# Fitting an antibody to the helices of a bacterial homeodomain

A phenylalanine on one of the target's helices sat at the heart of the binding site, its ring surrounded by leucine and isoleucine side chains from an antibody Fv. The target was a homeodomain phBC6A51-type domain-containing protein from a Poribacteria bacterium, possibly just one domain of it. Every structure and outcome described here came from a model's prediction, not from an experiment.

Target sequence: MRRLNTKNILTACEMSFAGKTDTEIATTLETSVSNVSRWRKNPIWIEFEQELITAHKESLLEAHRLATLED

Starting antibody: VH: QVQLQESGPGLVKPSETLSVTCTVSGGSSISDPYSWGWIRQPPGKGLEWIGSILFTDATNYNPSLKSRVTISVDTSKNQFSLKLSSVTAADTAVYYCARTGDPKKKSILKILLGPFAHWGQGTLVTVSS VL: DIQMTQSPSTLSASVGDSVTITCRASQSMFSEIAWYQQKPGKAPKLLIYKASTLQSGVPSRFSGSGSGTEFTLTISSLQPDDFATYYCQQNSLHYSTFGQGTKLEIK

Structure prediction before any mutation:
Amino acid sequence: MRRLNTKNILTACEMSFAGKTDTEIATTLETSVSNVSRWRKNPIWIEFEQELITAHKESLLEAHRLATLED
Amino acid sequence: QVQLQESGPGLVKPSETLSVTCTVSGGSSISDPYSWGWIRQPPGKGLEWIGSILFTDATNYNPSLKSRVTISVDTSKNQFSLKLSSVTAADTAVYYCARTGDPKKKSILKILLGPFAHWGQGTLVTVSS
Amino acid sequence: DIQMTQSPSTLSASVGDSVTITCRASQSMFSEIAWYQQKPGKAPKLLIYKASTLQSGVPSRFSGSGSGTEFTLTISSLQPDDFATYYCQQNSLHYSTFGQGTKLEIK
Repeated sequence: MRRLNTKNILTACEMSFAGKTDTEIATTLETSVSNVSRWRKNPIWIEFEQELITAHKESLLEAHRLATLED
Repeated sequence: QVQLQESGPGLVKPSETLSVTCTVSGGSSISDPYSWGWIRQPPGKGLEWIGSILFTDATNYNPSLKSRVTISVDTSKNQFSLKLSSVTAADTAVYYCARTGDPKKKSILKILLGPFAHWGQGTLVTVSS
Repeated sequence: DIQMTQSPSTLSASVGDSVTITCRASQSMFSEIAWYQQKPGKAPKLLIYKASTLQSGVPSRFSGSGSGTEFTLTISSLQPDDFATYYCQQNSLHYSTFGQGTKLEIK
């Protein structure tokens, strides 16, 4: 685990998942675009991003199931 | 079997900084993959989440308190602490520390969303002149 | 401004009754709901997490349900030990919120 940037890496990953560009992320977190690009290669980012993707897919599948039952 | 124990000052004067420490024992380390939280309860009122710190040292704070709150860790003592600055009578409460439960699979997302399964007994801090 | 609304604030019931407590949560892509029981002078005790999963050691007369923004805690066949205050909680990626609580009193 990397102590100094862990909060920023998790926040940046979430912002990226929500559709923010690396420029928007860098501006918000007061860092460089190249640093955001480096964070994307960090194991914490990769693992967290996959968790967000998986959880989002499960949420979409449940919403579709409920809509089908209502019809 | 994790045990959490709060220790605090009992009494704090208005405008000063409230400080409470949670000591972790019973085979759990503050560095283990959990989230560690502070929750308070004014006498006769409901629970209010103050903030949490992940095992990665990432912090999240209640937006209404964020400007006044710091949560920190002392790994050598297996402790985490709350500091709340510029207190008023509205900060009089029982202060609880808590830890998330064991997720089925170790995951930052599941830890962040996880409930507080283990609580200390709470410590009353009164803000009074 | 994220808020949880819990109802009712106070509920009177008798041993053997079934009761339902309701929580309205914020819509969130990544969130989970938990329920806690608290007795006077004691720390809260986790009952239910992920809206409907019973915590280990909690009697099966407790159940949770709901999705989206509406969540319920149901206690079937109330026992004397169940008269307490109950809280819902929504956890999201940055923030946690408790409902204001429901005091369940003996009638």

Residues are numbered sequentially along each chain, not by an antibody convention. The central ring was target Phe48, met by heavy-chain Ile108, Leu109 and Leu112 in CDR-H3 and by light-chain Leu93 in CDR-L3. CDR-L1 covered a neighbouring patch around target Phe17 and His56, while CDR-H2 lay against target Thr6 and Lys7.

## The hydrophobic face and its borders

Trial 1 combined heavy-chain L54F and T100S, and the model said they greatly weakened the interface relative to the starting design. Heavy-chain Leu54, in CDR-H2, had only grazed target Leu10, and heavy-chain Thr100, in CDR-H3, had made no lasting contact. The variant could not be placed reliably on the target, and those sparse earlier contacts did not explain so large a loss.

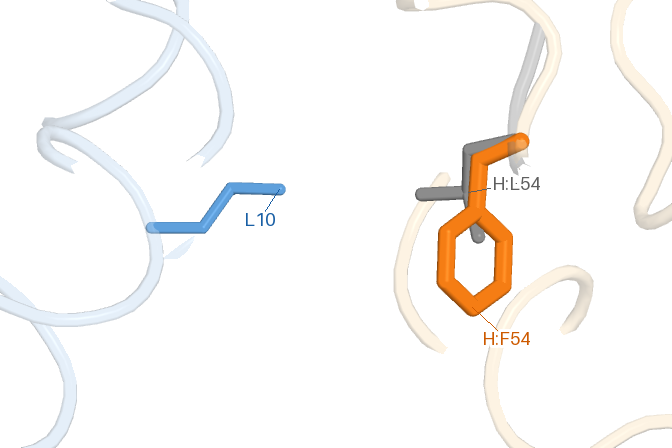
Heavy-chain L54F beside target Leu10, with the old side chain in gray, the new one in orange and the target residue in blue. The close-ups each come from a single predicted structure, whose polar contacts are dashed; the description keeps to bonds found in a majority of the models.

Trial 2 checked heavy-chain I108Y and light-chain F30W in silico; the pair looked like a downgrade. Heavy-chain Ile108 had rested against target Leu10 and Phe48, while light-chain Phe30 had nestled among target Phe17, Leu52, Ala55 and His56. Both replacements were bulkier and may have crowded surfaces that already fitted, although there was no dependable structure to show it.

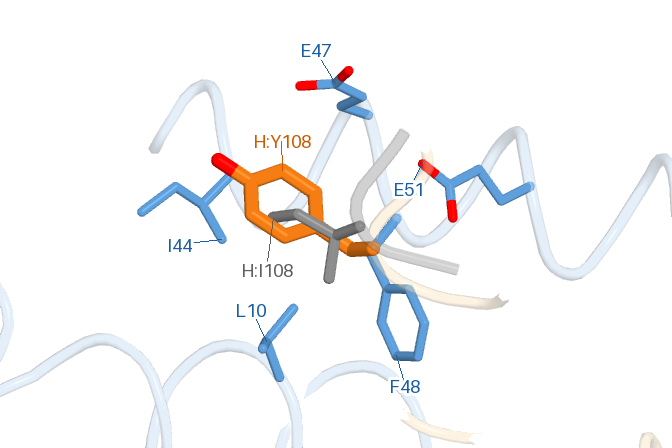
Heavy-chain I108Y among target Leu10, Ile44, Glu47, Phe48 and Glu51.

For trial 3, heavy-chain L112V with light-chain M29S, the computed call was far worse. Heavy-chain Leu112 had touched target Phe48, and light-chain Met29 had lain across target Phe17 and His56. Valine has less reach than leucine, and serine lacks methionine's long nonpolar chain. Lost packing was therefore a plausible cause, though the variant's position remained uncertain.

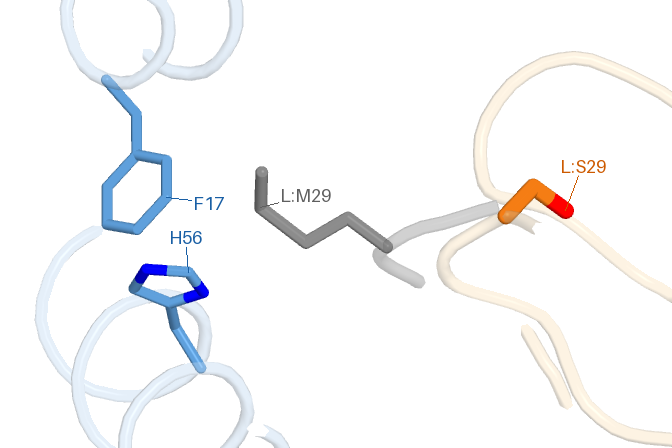
Light-chain M29S beside target Phe17 and His56.

In trial 4, heavy-chain K110H and light-chain F30M seemed to diminish predicted affinity sharply. Heavy-chain Lys110, in CDR-H3, had no regular partner on the target, whereas light-chain Phe30 had filled the patch beside target Phe17. A flexible methionine might have replaced that flat ring poorly, but without a trustworthy complex, an effect of the histidine on loop shape was also possible.

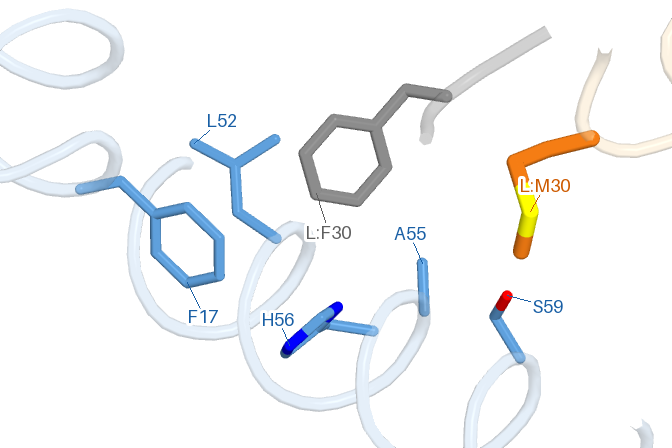
Light-chain F30M with target Phe17, Leu52, Ala55, His56 and Ser59.

Trial 5 changed the binder by heavy-chain D57Y and light-chain F30W. What followed for modelled binding was severe impairment. Heavy-chain Asp57, in CDR-H2, had held no steady contact, and the new side chains could not be located with confidence. Tryptophan may have been too large for the space between target Phe17 and Leu52. It had now appeared in two losing pairs, but never alone, so its share of the loss was unknown. The starting design remained the running best.

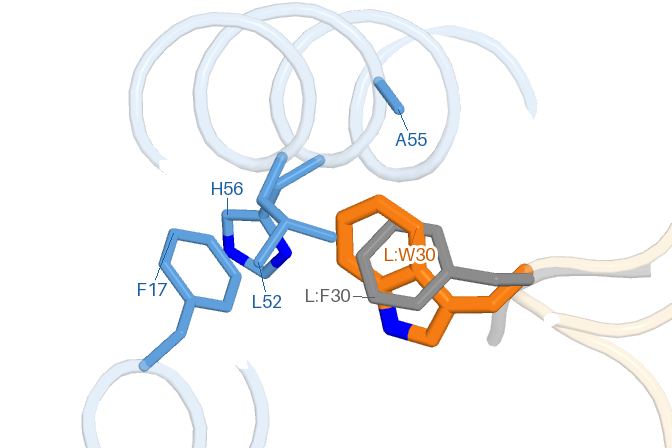
Light-chain F30W with target Phe17, Leu52, Ala55 and His56.

## CDR-H2 and the target's N-terminal end

Trial 6 introduced heavy-chain F55L and light-chain Y95L, which the model said strengthened the interface. Heavy-chain Phe55 had made no consistent contact, but the leucine replacing it settled against target Thr6. Heavy-chain Asp57 gained a hydrogen bond to that threonine, while heavy-chain Thr56 lost its packing there. Light-chain position 95, in CDR-L3, had no steady contact before or after.

The smaller side chain may have let CDR-H2 sit more comfortably, although an indirect contribution from the light chain could not be excluded. Both substitutions were carried forward in the new running best.

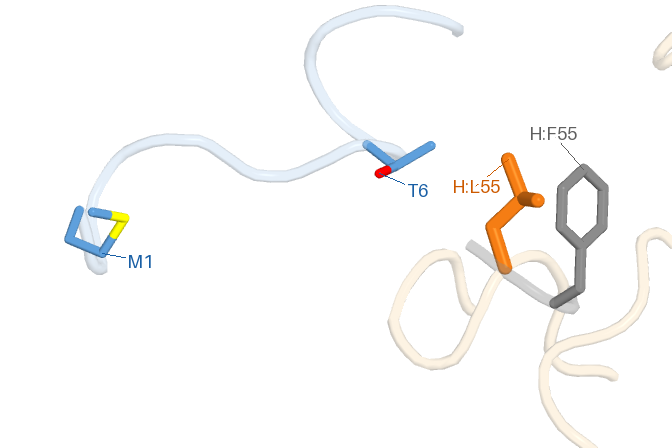
Heavy-chain F55L near target Met1 and Thr6.

Checked in silico, heavy-chain D57Q and A58Y in trial 7 looked like a major downgrade. In the running best, heavy-chain Asp57 had hydrogen-bonded to target Thr6, and heavy-chain Ala58 had tucked against target Thr6 and Lys7. An alanine in close contact often marks a spot with little spare room. Tyrosine may have overfilled it, and the longer glutamine may have missed the hydrogen bond, but the model found no convincing arrangement.

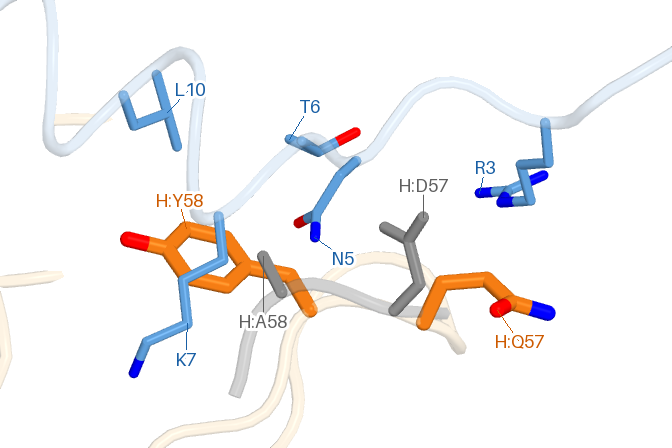
Heavy-chain D57Q and A58Y with target Arg3, Asn5, Thr6, Lys7 and Leu10.

Trial 8 put heavy-chain D57T and A58R at the same positions, and the predicted call was far worse. Threonine removed the charge from the hydrogen-bonding partner of target Thr6, while arginine brought bulk and positive charge to a position beside target Lys7. The new geometry was unresolved. Repulsion could have contributed here, but crowding or loss of the aspartate would have accounted for both this trial and the previous one.

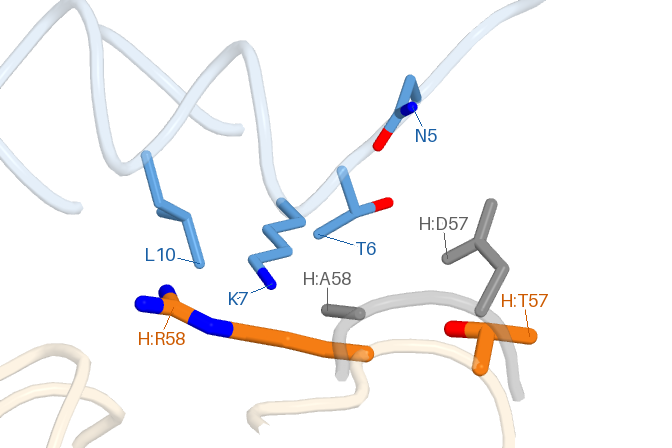
Heavy-chain D57T and A58R with target Asn5, Thr6, Lys7 and Leu10.

## CDR-H3 and its border with CDR-H2

In trial 9, heavy-chain S107Q and L109A seemed to diminish computed affinity greatly. Heavy-chain Ser107 had hydrogen-bonded to target Glu51. Heavy-chain Leu109 had pressed against target Phe48, Glu51 and Leu52, and its backbone had also bonded to the glutamate. No reliable complex emerged, but alanine would have surrendered much of that packing, and glutamine may have been too long to stand in for serine.

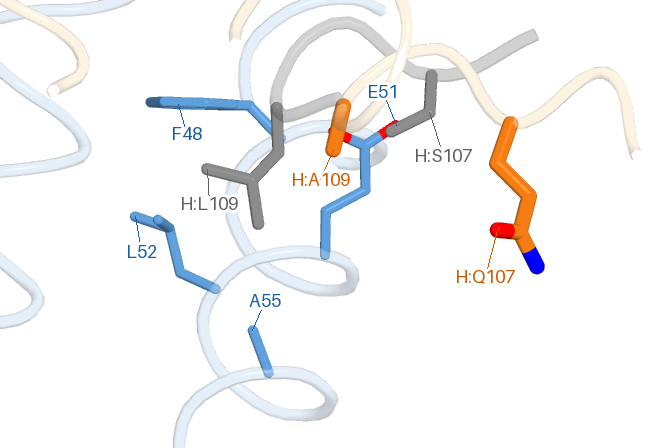
Heavy-chain S107Q and L109A with target Phe48, Glu51, Leu52 and Ala55.

Trial 10 altered the binder by heavy-chain L54I and L112R, and the consequence for predicted binding was a large impairment. The isoleucine brushed target Leu10, much as leucine had. Heavy-chain Arg112 formed a salt bridge with target Glu14 in place of the old packing on target Phe48, and heavy-chain Asn60 lost a hydrogen bond to target Lys7. Charged groups pay a price for leaving water, so the salt bridge may not have repaid the contacts given up.

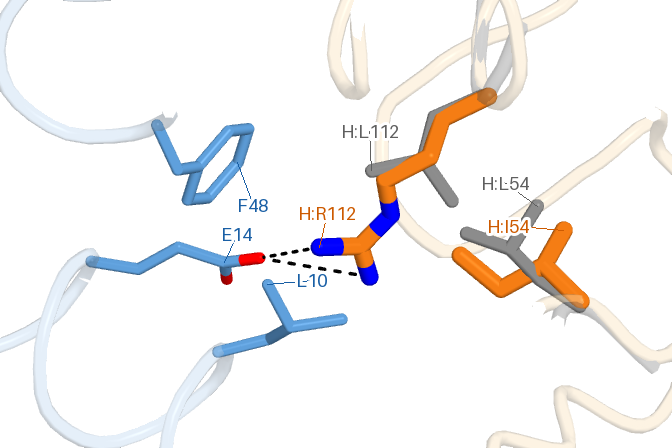
Heavy-chain L54I and L112R with target Leu10, Glu14 and Phe48.

Trial 11 paired heavy-chain L55V with T59I, and according to the model the interface became much weaker. Heavy-chain Leu55 had leaned on target Thr6, while heavy-chain Thr59 had only just reached target Lys7. Valine may have fallen short of its partner, and isoleucine removed a hydroxyl from the loop. Neither explanation could be checked, because the variant's placement was unreliable.

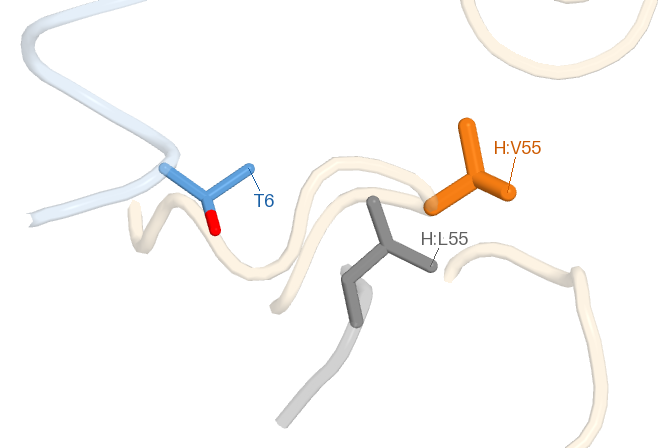
Heavy-chain L55V beside target Thr6.

Trial 12 checked heavy-chain L54F and T100S in silico on the running best; they looked like an upgrade. Where leucine had skimmed target Leu10, heavy-chain Phe54 packed against both target Thr6 and Leu10. Heavy-chain Ser100, like the threonine before it, had no stable contact, and heavy-chain Ile108 exchanged its contact with target Leu10 for one with target Glu47. Both substitutions joined the running best.

The same pair had fared far worse in trial 1, and the backgrounds differed only by heavy-chain F55L and light-chain Y95L. One reasonable inference was that a ring at heavy-chain position 54 fitted only after the adjacent ring had gone. Whatever the mechanism, the value of these substitutions depended on the sequence that received them.

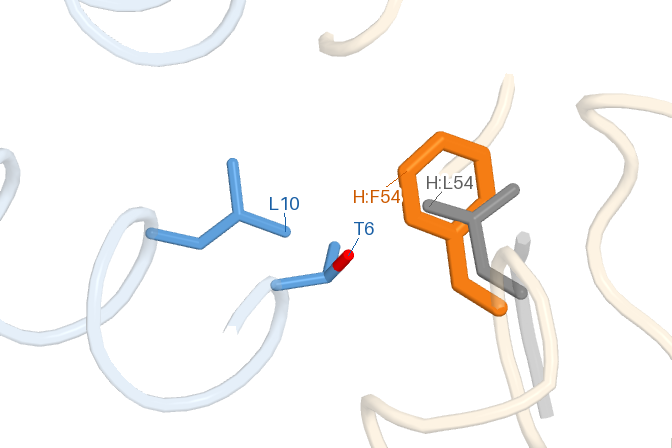
Heavy-chain L54F with target Thr6 and Leu10.

For trial 13, heavy-chain S107Q with L109W, the model's call was far worse. The serine had bonded to target Glu51 and the leucine had packed against target Phe48 and Glu51, but their replacements had no well-defined position. Together with trial 9, this suggested that heavy-chain position 109 needed a medium-sized side chain. However, both trials included S107Q, which alone might have caused both losses.

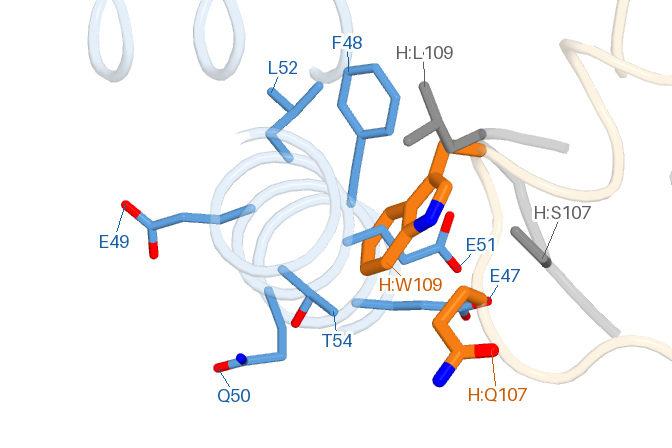
Heavy-chain S107Q and L109W near target Glu47, Phe48, Glu51 and Leu52.

## The CDR1 loops

In trial 14, heavy-chain P33R and light-chain T53S seemed to enhance predicted affinity. Heavy-chain Pro33, in CDR-H1, had lacked a steady partner, whereas the arginine formed a salt bridge with target Glu47. Light-chain position 53, in CDR-L2, made no persistent contact in either form. Unlike the arginine in trial 10, this one added a charge pair without sacrificing packing. That made it the likelier contributor, though it was not tested alone. Both substitutions entered the running best.

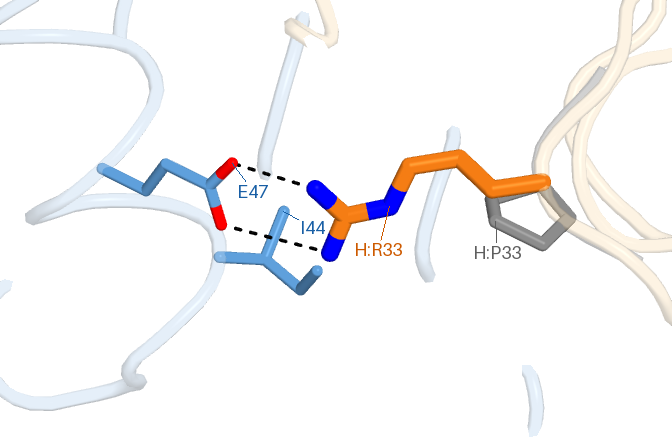
Heavy-chain P33R with target Ile44 and Glu47.

Trial 15 changed the binder by heavy-chain L112A and light-chain F30L, and what followed was impairment of modelled binding. Heavy-chain Ala112 no longer engaged target Phe48. Light-chain Leu30 lost the ring's contacts with target Phe17 and His56 and only grazed target Leu52 and Ala55.

Farther away, heavy-chain Asp57 let go of target Thr6, and heavy-chain Thr59 lost its backbone hydrogen bond to target Lys7. Heavy-chain Ile108 regained target Leu10 and light-chain His94 gained a hydrogen bond to target Lys7, but these apparently did not compensate. Neither substitution was kept.

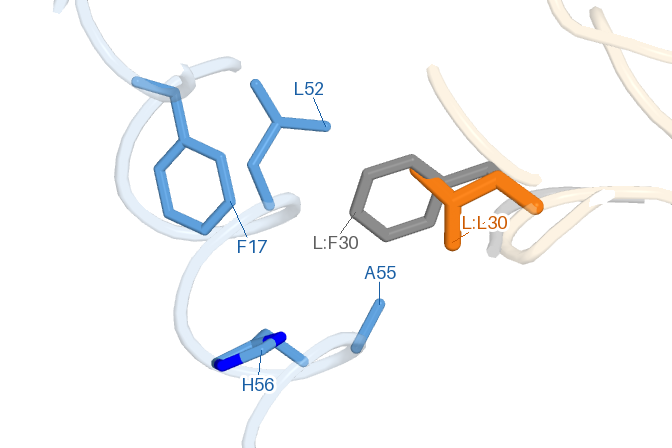
Light-chain F30L with target Phe17, Leu52, Ala55 and His56.

## The whole interface

The best design overall came from trial 14 and carried heavy-chain P33R, L54F, F55L and T100S with light-chain T53S and Y95L. It was predicted to be far better than the starting antibody, and its interface was modelled with confidence.

Final antibody: VH: QVQLQESGPGLVKPSETLSVTCTVSGGSSISDRYSWGWIRQPPGKGLEWIGSIFLTDATNYNPSLKSRVTISVDTSKNQFSLKLSSVTAADTAVYYCARSGDPKKKSILKILLGPFAHWGQGTLVTVSS VL: DIQMTQSPSTLSASVGDSVTITCRASQSMFSEIAWYQQKPGKAPKLLIYKASSLQSGVPSRFSGSGSGTEFTLTISSLQPDDFATYYCQQNSLHLSTFGQGTKLEIK

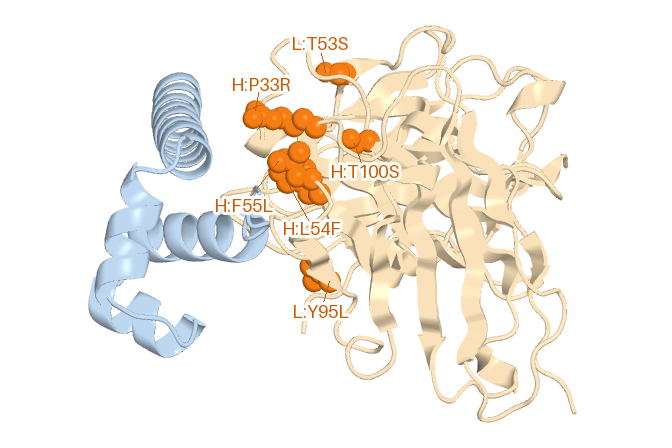
The whole final complex, with the target in pale blue, the binder in pale orange and the side chains that differ from the start as orange spheres.

The predictions favored medium-sized aliphatic side chains around target Phe48, supplied by heavy-chain Ile108, Leu109 and Leu112 and light-chain Leu93. Beside target Phe17 and His56, they favored light-chain Phe30 with Met29 next to it. Around target Thr6, Lys7 and Leu10, the preferred heavy-chain arrangement was an aromatic ring at position 54 together with leucine at 55, a hydrogen-bonding aspartate at 57 and a small residue at 58.

The target's glutamates were met by polar partners: Glu47 by heavy-chain Arg33, Glu51 by heavy-chain Ser107 and the CDR-H3 backbone, and Glu14 by light-chain His94, which was never varied. The predictions disfavored designs that resized the CDR-H3 or CDR-L1 packing residues, put bulk at heavy-chain position 58, or traded contact with target Phe48 for a salt bridge. Because every trial changed two residues, these preferences were firmer for combinations than for any single substitution.